# An antibody Fv against a Duganella HPt domain

A proline sits at the start of a helix in this site, offering a rigid, nonpolar ring with no backbone NH to donate a hydrogen bond. It belongs to the target, an HPt domain-containing protein from an unclassified Duganella, and the sequence shown may be just one domain of that protein.

Target: MATPVDPAFHDRLQVLRDKYAASVPERMAAIRDALVLCQGSLIPSHIEQLHHALHSVAGSAGSFGLAPLGDEARRIEQMVRGVLEAGAPWFGIEAAIHTLLQWADKDFGAGKIAAHD

Starting Fv: VH: EVQLQESGPSLVKPSQTLSLTCSVTGDSITRGYWSWIRKFPGNKLEYMGYISYSGSTDYHPSLKSRISITRDTSKNQYYLQLNSVTTEDTATYYCARYSFAYWGQGTSVTVSS VL: DIVLTQSPATLSVTPGDSVSLSCRASQSVSSSLHWYQQKSHESPRLLIKYASTRQSGIPSRFSGSGSGTDFTLSINSVETEDFGMYFCQQIFTEPFTFGGGTKLEIK

Backbone model:
């Protein structure tokens, strides 16, 4: 059962989406910092911290209107888990993260990452 | 279908070295991270350390002076050595693959004179 | 080292009851927390990985929640096969530490 959308509800949802978008640079910095740890030493705890940073974005961005960001974070998160759980090679993960970071910086240097690619 | 199985002595005298083997089938130890974990009387679990796909190791700080984890990739086995054991090292020893969905059956080791 | 405190130490229940087991970390471990069941003379069995993801083959009556420092394992409608020890483990920072366990026993 659905109720009609209250105009004030729509405005409040947009406020939450704008706040999330403004947090994207900070979230990308967390991913980059965790990648730097892995580049220094590829040990399980560093890989888990990278997984956490990606998981945080993967689990939330879609709810705030940023599904492409969330989907890419989830794809990379799955690759990272493959290293720990399936013994998959680390290969390709750094490049995928650098692409994500460049994409987000281009679009969210101003707080926006819509379907631009 | 990764399977791990521990083997080694069930009785070790104090001051001796405890040596255990983990035999792995269904996957190569040149992938992932391979751990030793022990359970003390009283249900306390302790993560002891790992050997990685590349042969690098990391150990629990309280054990660092007396633990060694090594491997033989041609036999797909990895090993635990624990030097200078005391009765406080009496435990069930498990090998496990990191992400810890795969454990061996465990081997009981008693340290006693 | 990150200390995980599990409570209660023992939980006595009748089959069919729903229960919650607590694990509290001395500092944030994000979602890098696993839950295990261990019955007498068996190896630990991974139930829940990364705080909330059920391991393949685990019955849906088991669920996990929490993030940061406070984590909960819930068992909806306990079955007789569920009695035994339950442990949490953090895998965020080496050394990976375990909680002291909760014994789930029949009332």

Binder residues are marked HC (heavy chain) or LC (light chain), and unmarked residues belong to the target. Numbering is sequential along each chain. All structures and outcomes here were computed, so statements about binding reflect modelled interface quality and were never checked by experiment.

In the starting model, aromatic side chains from both chains surrounded that proline, Pro44. Nearby, Glu48 and Glu85 presented negative charge, the latter pairing with LC Lys49. Each step made one replacement in the working design, the best up to that point, and was judged against it.

## Step 1: LC Tyr50→Phe

LC Tyr50, in CDR-L2, hydrogen-bonded to Glu48 and lay against both it and His51. With phenylalanine, computed binding went down, and the variant could not be placed with confidence. Phenylalanine lacks only the hydroxyl, which suggests that the polar link to Glu48 mattered.

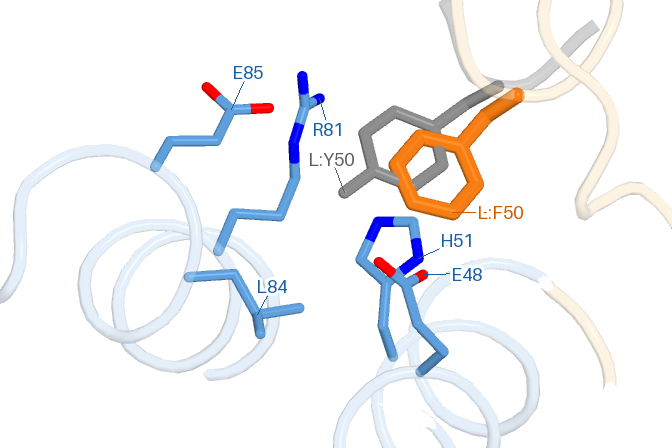
LC Tyr50→Phe overlaid on the earlier pose near Glu48, His51 and Glu85, with the old side chain gray, the new one orange and target residues blue. These views use one predicted model apiece and draw its polar contacts as dashes; the discussion ignores those that don't recur across predictions.

## Step 2: HC Tyr33→Val

HC Tyr33, in CDR-H1, rested on Pro44 and hydrogen-bonded to the backbone of Leu42. Valine was predicted to destabilize the complex severely. No reliable pose emerged, but a short, branched side chain probably could not cover the surface that the ring had.

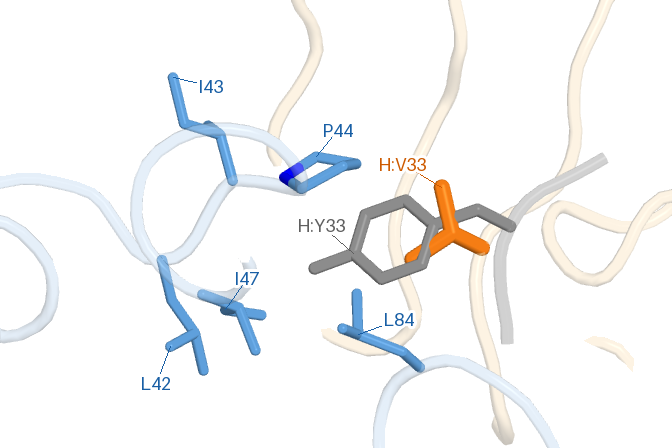
HC Tyr33→Val beside Leu42, Pro44 and Ile47.

## Step 3: LC Tyr50→Arg

Arginine was next to replace the tyrosine touching Glu48 and His51. Computed binding went up, and this became the working design. LC Arg50 formed salt bridges with Glu48 and Glu85 while still lying against His51. Elsewhere, HC Tyr98 settled against Glu48, and HC Arg97 lost its hydrogen bond to the Ala86 backbone. The gain likely came from a long, positively charged side chain spanning the glutamates.

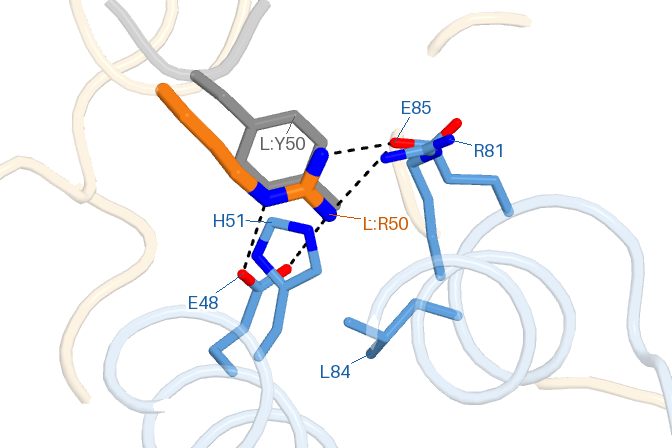
LC Tyr50→Arg with Glu48, His51, Arg81 and Glu85.

## Step 4: LC Ile91→Asn

LC Ile91, in CDR-L3, made nonpolar contact with Glu48. The predicted effect of asparagine was strongly negative. It kept touching Glu48 and added a hydrogen bond, while HC Tyr50 reached Ile43. However, LC Arg50 lost its salt bridge to Glu48, HC Tyr98 lost its packing there, and HC Arg31 left Gly87. The new bond apparently came at the expense of a better arrangement.

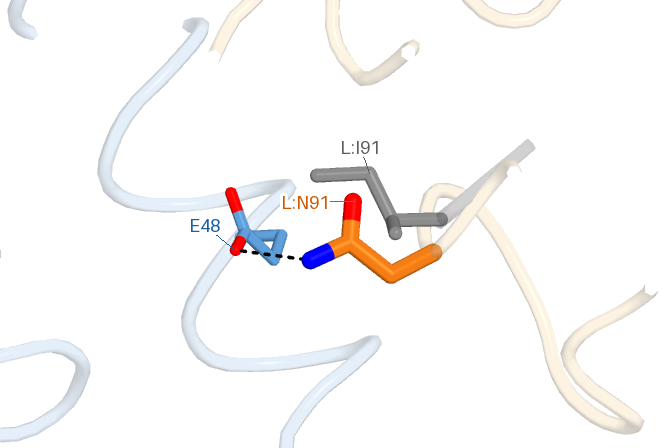
LC Ile91→Asn next to Glu48.

## Step 5: HC Tyr50→Arg

HC Tyr50, in CDR-H2, leaned on Pro44. Arginine sent computed binding sharply down and left the pose uncertain. Proline offers a charged group no partner, so exchanging a ring for a charge here was plausibly costly.

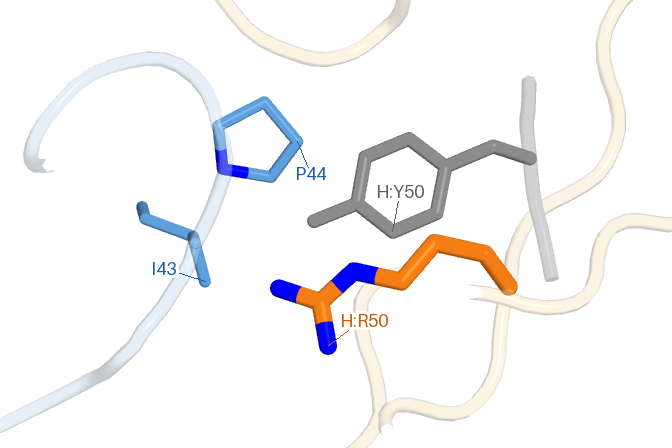
HC Tyr50→Arg near Ile43 and Pro44.

## Step 6: LC Arg54→Leu

LC Arg54, in CDR-L2, had no lasting contact with the target. Leucine left computed binding essentially unchanged and was not kept. It made no steady contact either, consistent with a position outside the interface.

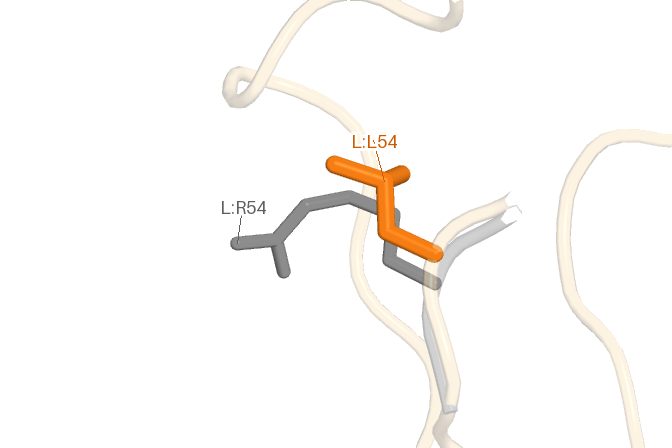
LC Arg54→Leu, with no target residue near enough to draw.

## Step 7: LC Phe96→Met

LC Phe96, in CDR-L3, was another ring against Pro44. Methionine was predicted to destabilize the complex greatly, and no dependable pose was found. Both residues are hydrophobic, so the flat, rigid shape of phenylalanine may have been what counted.

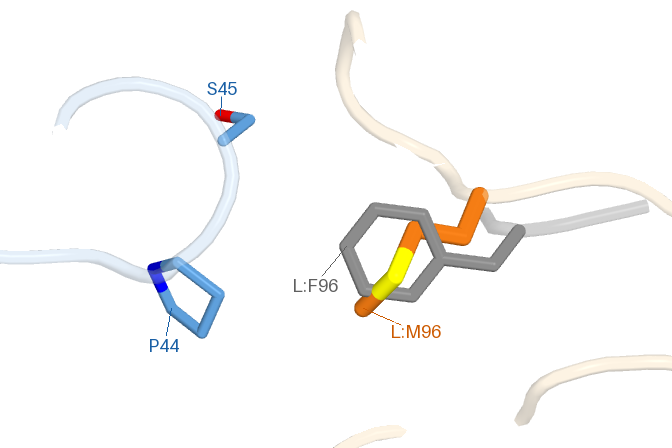
LC Phe96→Met by Pro44 and Ser45.

## Step 8: LC Arg50→Val

LC Arg50 bridged Glu48 and Glu85 and touched His51. With valine, the predicted effect was heavily negative. The model gave no trustworthy placement, but valine has neither the reach nor the polar groups to engage these glutamates.

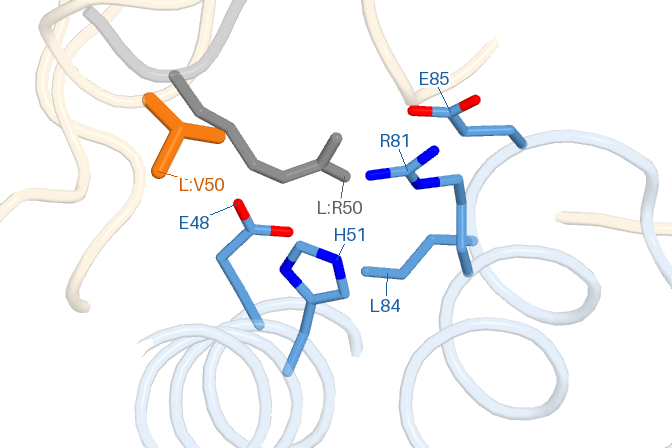
LC Arg50→Val facing Glu48, His51 and Glu85.

## Step 9: HC Tyr33→Arg

In the working design, HC Tyr33 bonded to the Leu42 backbone and contacted Ile43, Pro44 and Ile47. Computed binding went far down with arginine, and the binding geometry was unresolved. Length and hydrogen-bonding ability were seemingly no substitute for an aromatic ring on this nonpolar patch.

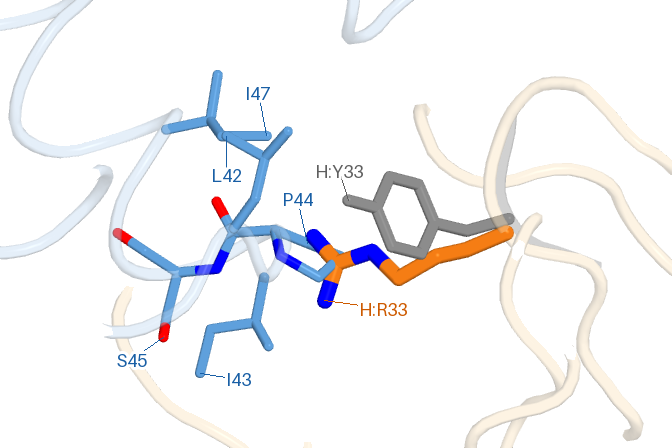
HC Tyr33→Arg overlaid on the earlier pose, with Leu42, Ile43, Pro44 and Ile47.

## Step 10: LC Glu94→His

LC Glu94, in CDR-L3, hydrogen-bonded to both the backbone and side chain of Ser45. Histidine had a large negative predicted effect. It only grazed Ser45, and the hydrogen bonds were gone. A carboxylate suits the exposed NH groups at the start of a helix, which may explain the loss.

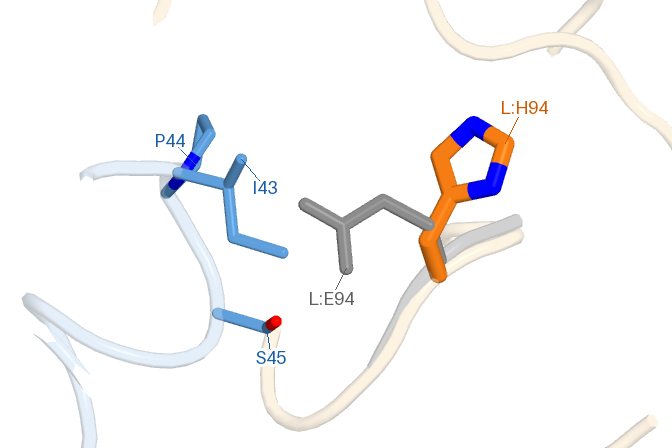
LC Glu94→His near Ile43, Pro44 and Ser45.

## Step 11: LC Arg50→Lys

Lysine retained the charge of the arginine that engaged Glu48, Glu85 and His51. Computed binding went down. LC Lys50 paired only with Glu48, while LC Lys49 lost its bridge to Glu85 and LC Ile91 lost contact with Glu48. A compact ammonium group probably could not span the glutamates as the broad guanidinium had.

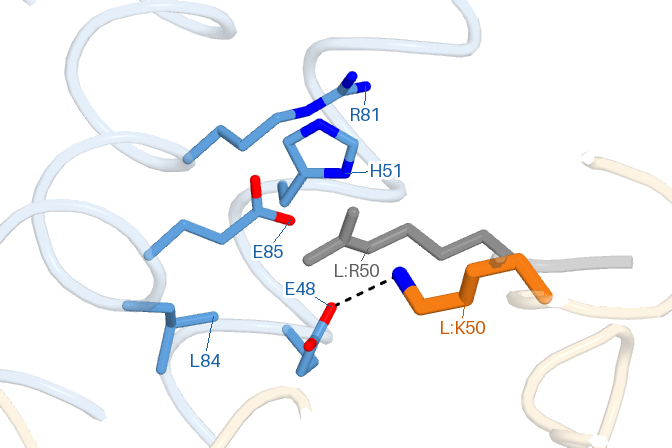
LC Arg50→Lys with Glu48, His51 and Glu85.

## Step 12: HC Tyr33→Trp

Tryptophan replaced the tyrosine that bonded to Leu42 and covered Ile43, Pro44 and Ile47. It was predicted to stabilize the complex and joined the working design. HC Trp33 gave up the Leu42 bond and the Ile43 contact, but stayed on Pro44 and Ile47 and reached Val83. Together with the valine and arginine results, this suggests that broad aromatic coverage mattered more than the hydrogen bond.

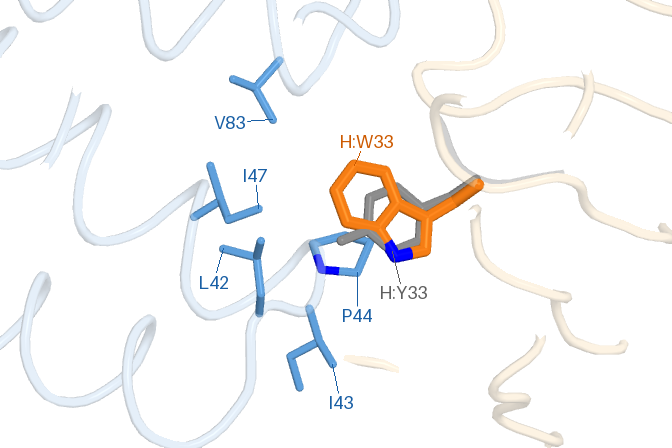
HC Tyr33→Trp among Leu42, Pro44, Ile47 and Val83.

## Step 13: HC Tyr53→Arg

HC Tyr53, in CDR-H2, only brushed Leu42. The predicted effect of arginine was neutral, so tyrosine stayed. HC Arg53 did hydrogen-bond to the Ala88 backbone, but such a bond at the rim may do little more than replace one to water.

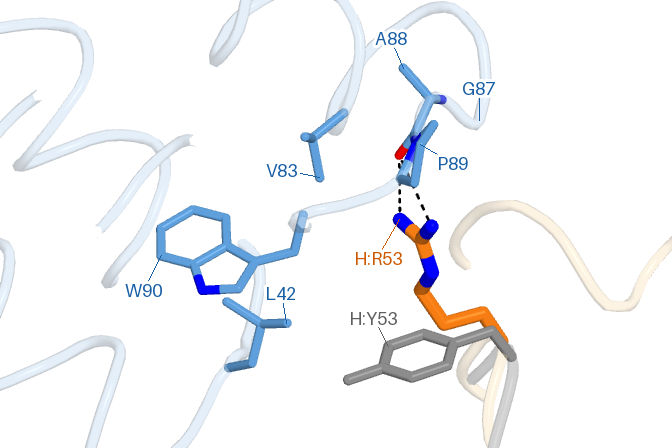
HC Tyr53→Arg near Leu42, Gly87, Ala88 and Trp90.

## Step 14: HC Tyr53→Val

The same tyrosine, with its faint touch on Leu42, was shortened to valine. Computed binding held about level, and the replacement was set aside. Valine had no persistent target contact, implying that the ring had contributed little.

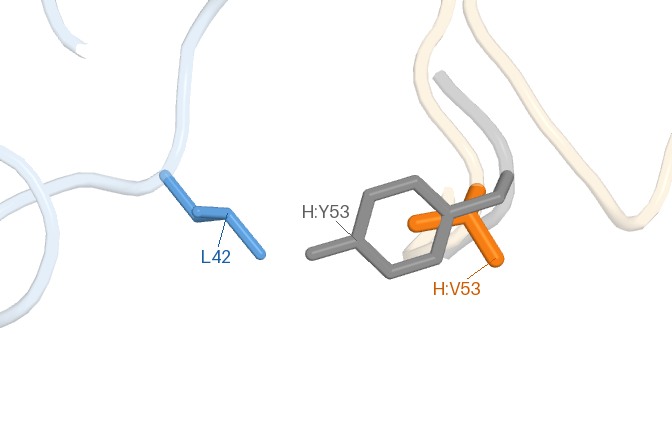
HC Tyr53→Val beside Leu42.

## Step 15: LC Arg50→Gln

Glutamine put a neutral amide where arginine had met Glu48, Glu85 and His51. It was predicted to destabilize the complex. LC Gln50 hydrogen-bonded to Glu48 but missed the others, presumably lacking both the charge and the reach that had served here.

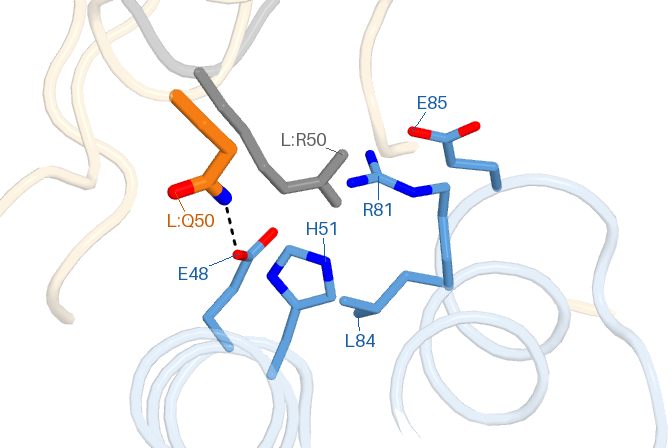
LC Arg50→Gln with Glu48, His51 and Glu85.

## Step 16: HC Tyr50→His

Histidine offered a smaller ring in place of the tyrosine on Pro44. Computed binding hardly moved, and the working design kept tyrosine. HC His50 still lay on Pro44, and LC Phe96 gained contact with Ser45. Given the arginine result, a ring seemed to matter more here than its exact size.

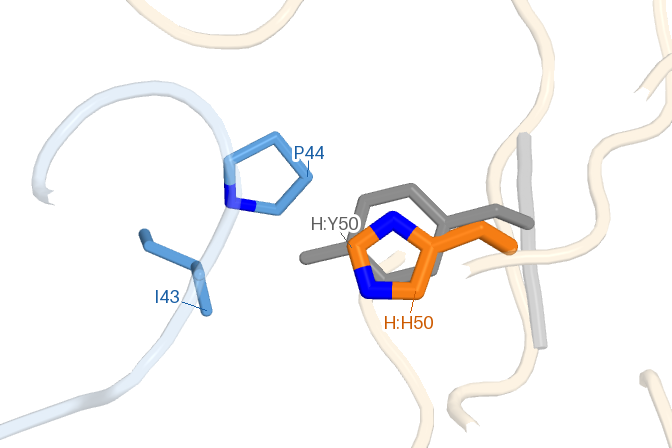
HC Tyr50→His near Ile43 and Pro44.

## Step 17: HC Tyr98→His

HC Tyr98, in CDR-H3, contacted Pro44 and Leu84 and hydrogen-bonded to Glu48. The predicted effect of histidine was positive, and it was carried forward. HC His98 stayed against Pro44 and Leu84 but released Glu48, which LC Ser32 now touched and hydrogen-bonded. The smaller ring may have allowed the light chain to settle closer, though this exchange of contacts does not fully explain the gain.

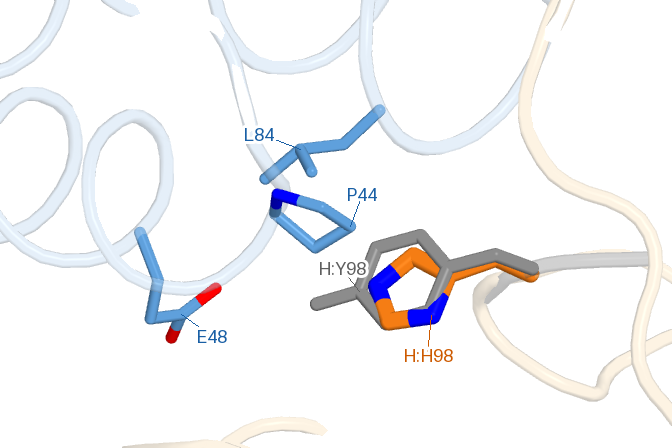
HC Tyr98→His with Pro44, Glu48 and Leu84.

## The resulting design

The best design combined LC Tyr50→Arg, HC Tyr33→Trp and HC Tyr98→His. Its computed binding was far above that of the starting Fv, and its interface was modelled with confidence.

Final Fv: VH: EVQLQESGPSLVKPSQTLSLTCSVTGDSITRGWWSWIRKFPGNKLEYMGYISYSGSTDYHPSLKSRISITRDTSKNQYYLQLNSVTTEDTATYYCARHSFAYWGQGTSVTVSS VL: DIVLTQSPATLSVTPGDSVSLSCRASQSVSSSLHWYQQKSHESPRLLIKRASTRQSGIPSRFSGSGSGTDFTLSINSVETEDFGMYFCQQIFTEPFTFGGGTKLEIK

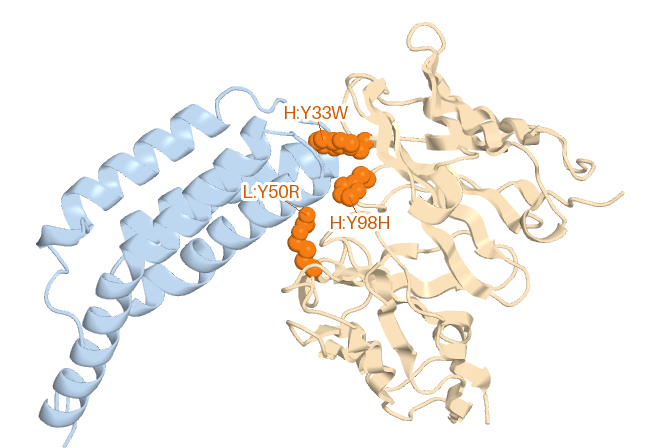
The whole final complex, with the target pale blue, the binder pale orange and side chains that differ from the start as orange spheres.

## What this target wants from a binder

The predictions favored rings around Pro44: tryptophan at HC 33, extending to Ile47 and Val83, phenylalanine at LC 96, tyrosine or histidine at HC 50, and histidine at HC 98, also touching Leu84.

At Glu48 and Glu85, they favored arginine at LC 50 over every alternative tried, even though it lay close to the like charge of Arg81. LC Lys49 and LC Ser32 supported this polar region in the final model. Nonpolar LC Ile91 was preferred beside Glu48, as was the carboxylate of LC Glu94 at Ser45. HC 53 and LC 54 tolerated the replacements tried.

The predictions argued against trading the rings around Pro44 for small, flexible or charged side chains, shortening or neutralizing LC Arg50, and adding a hydrogen bond that disrupts an existing salt bridge.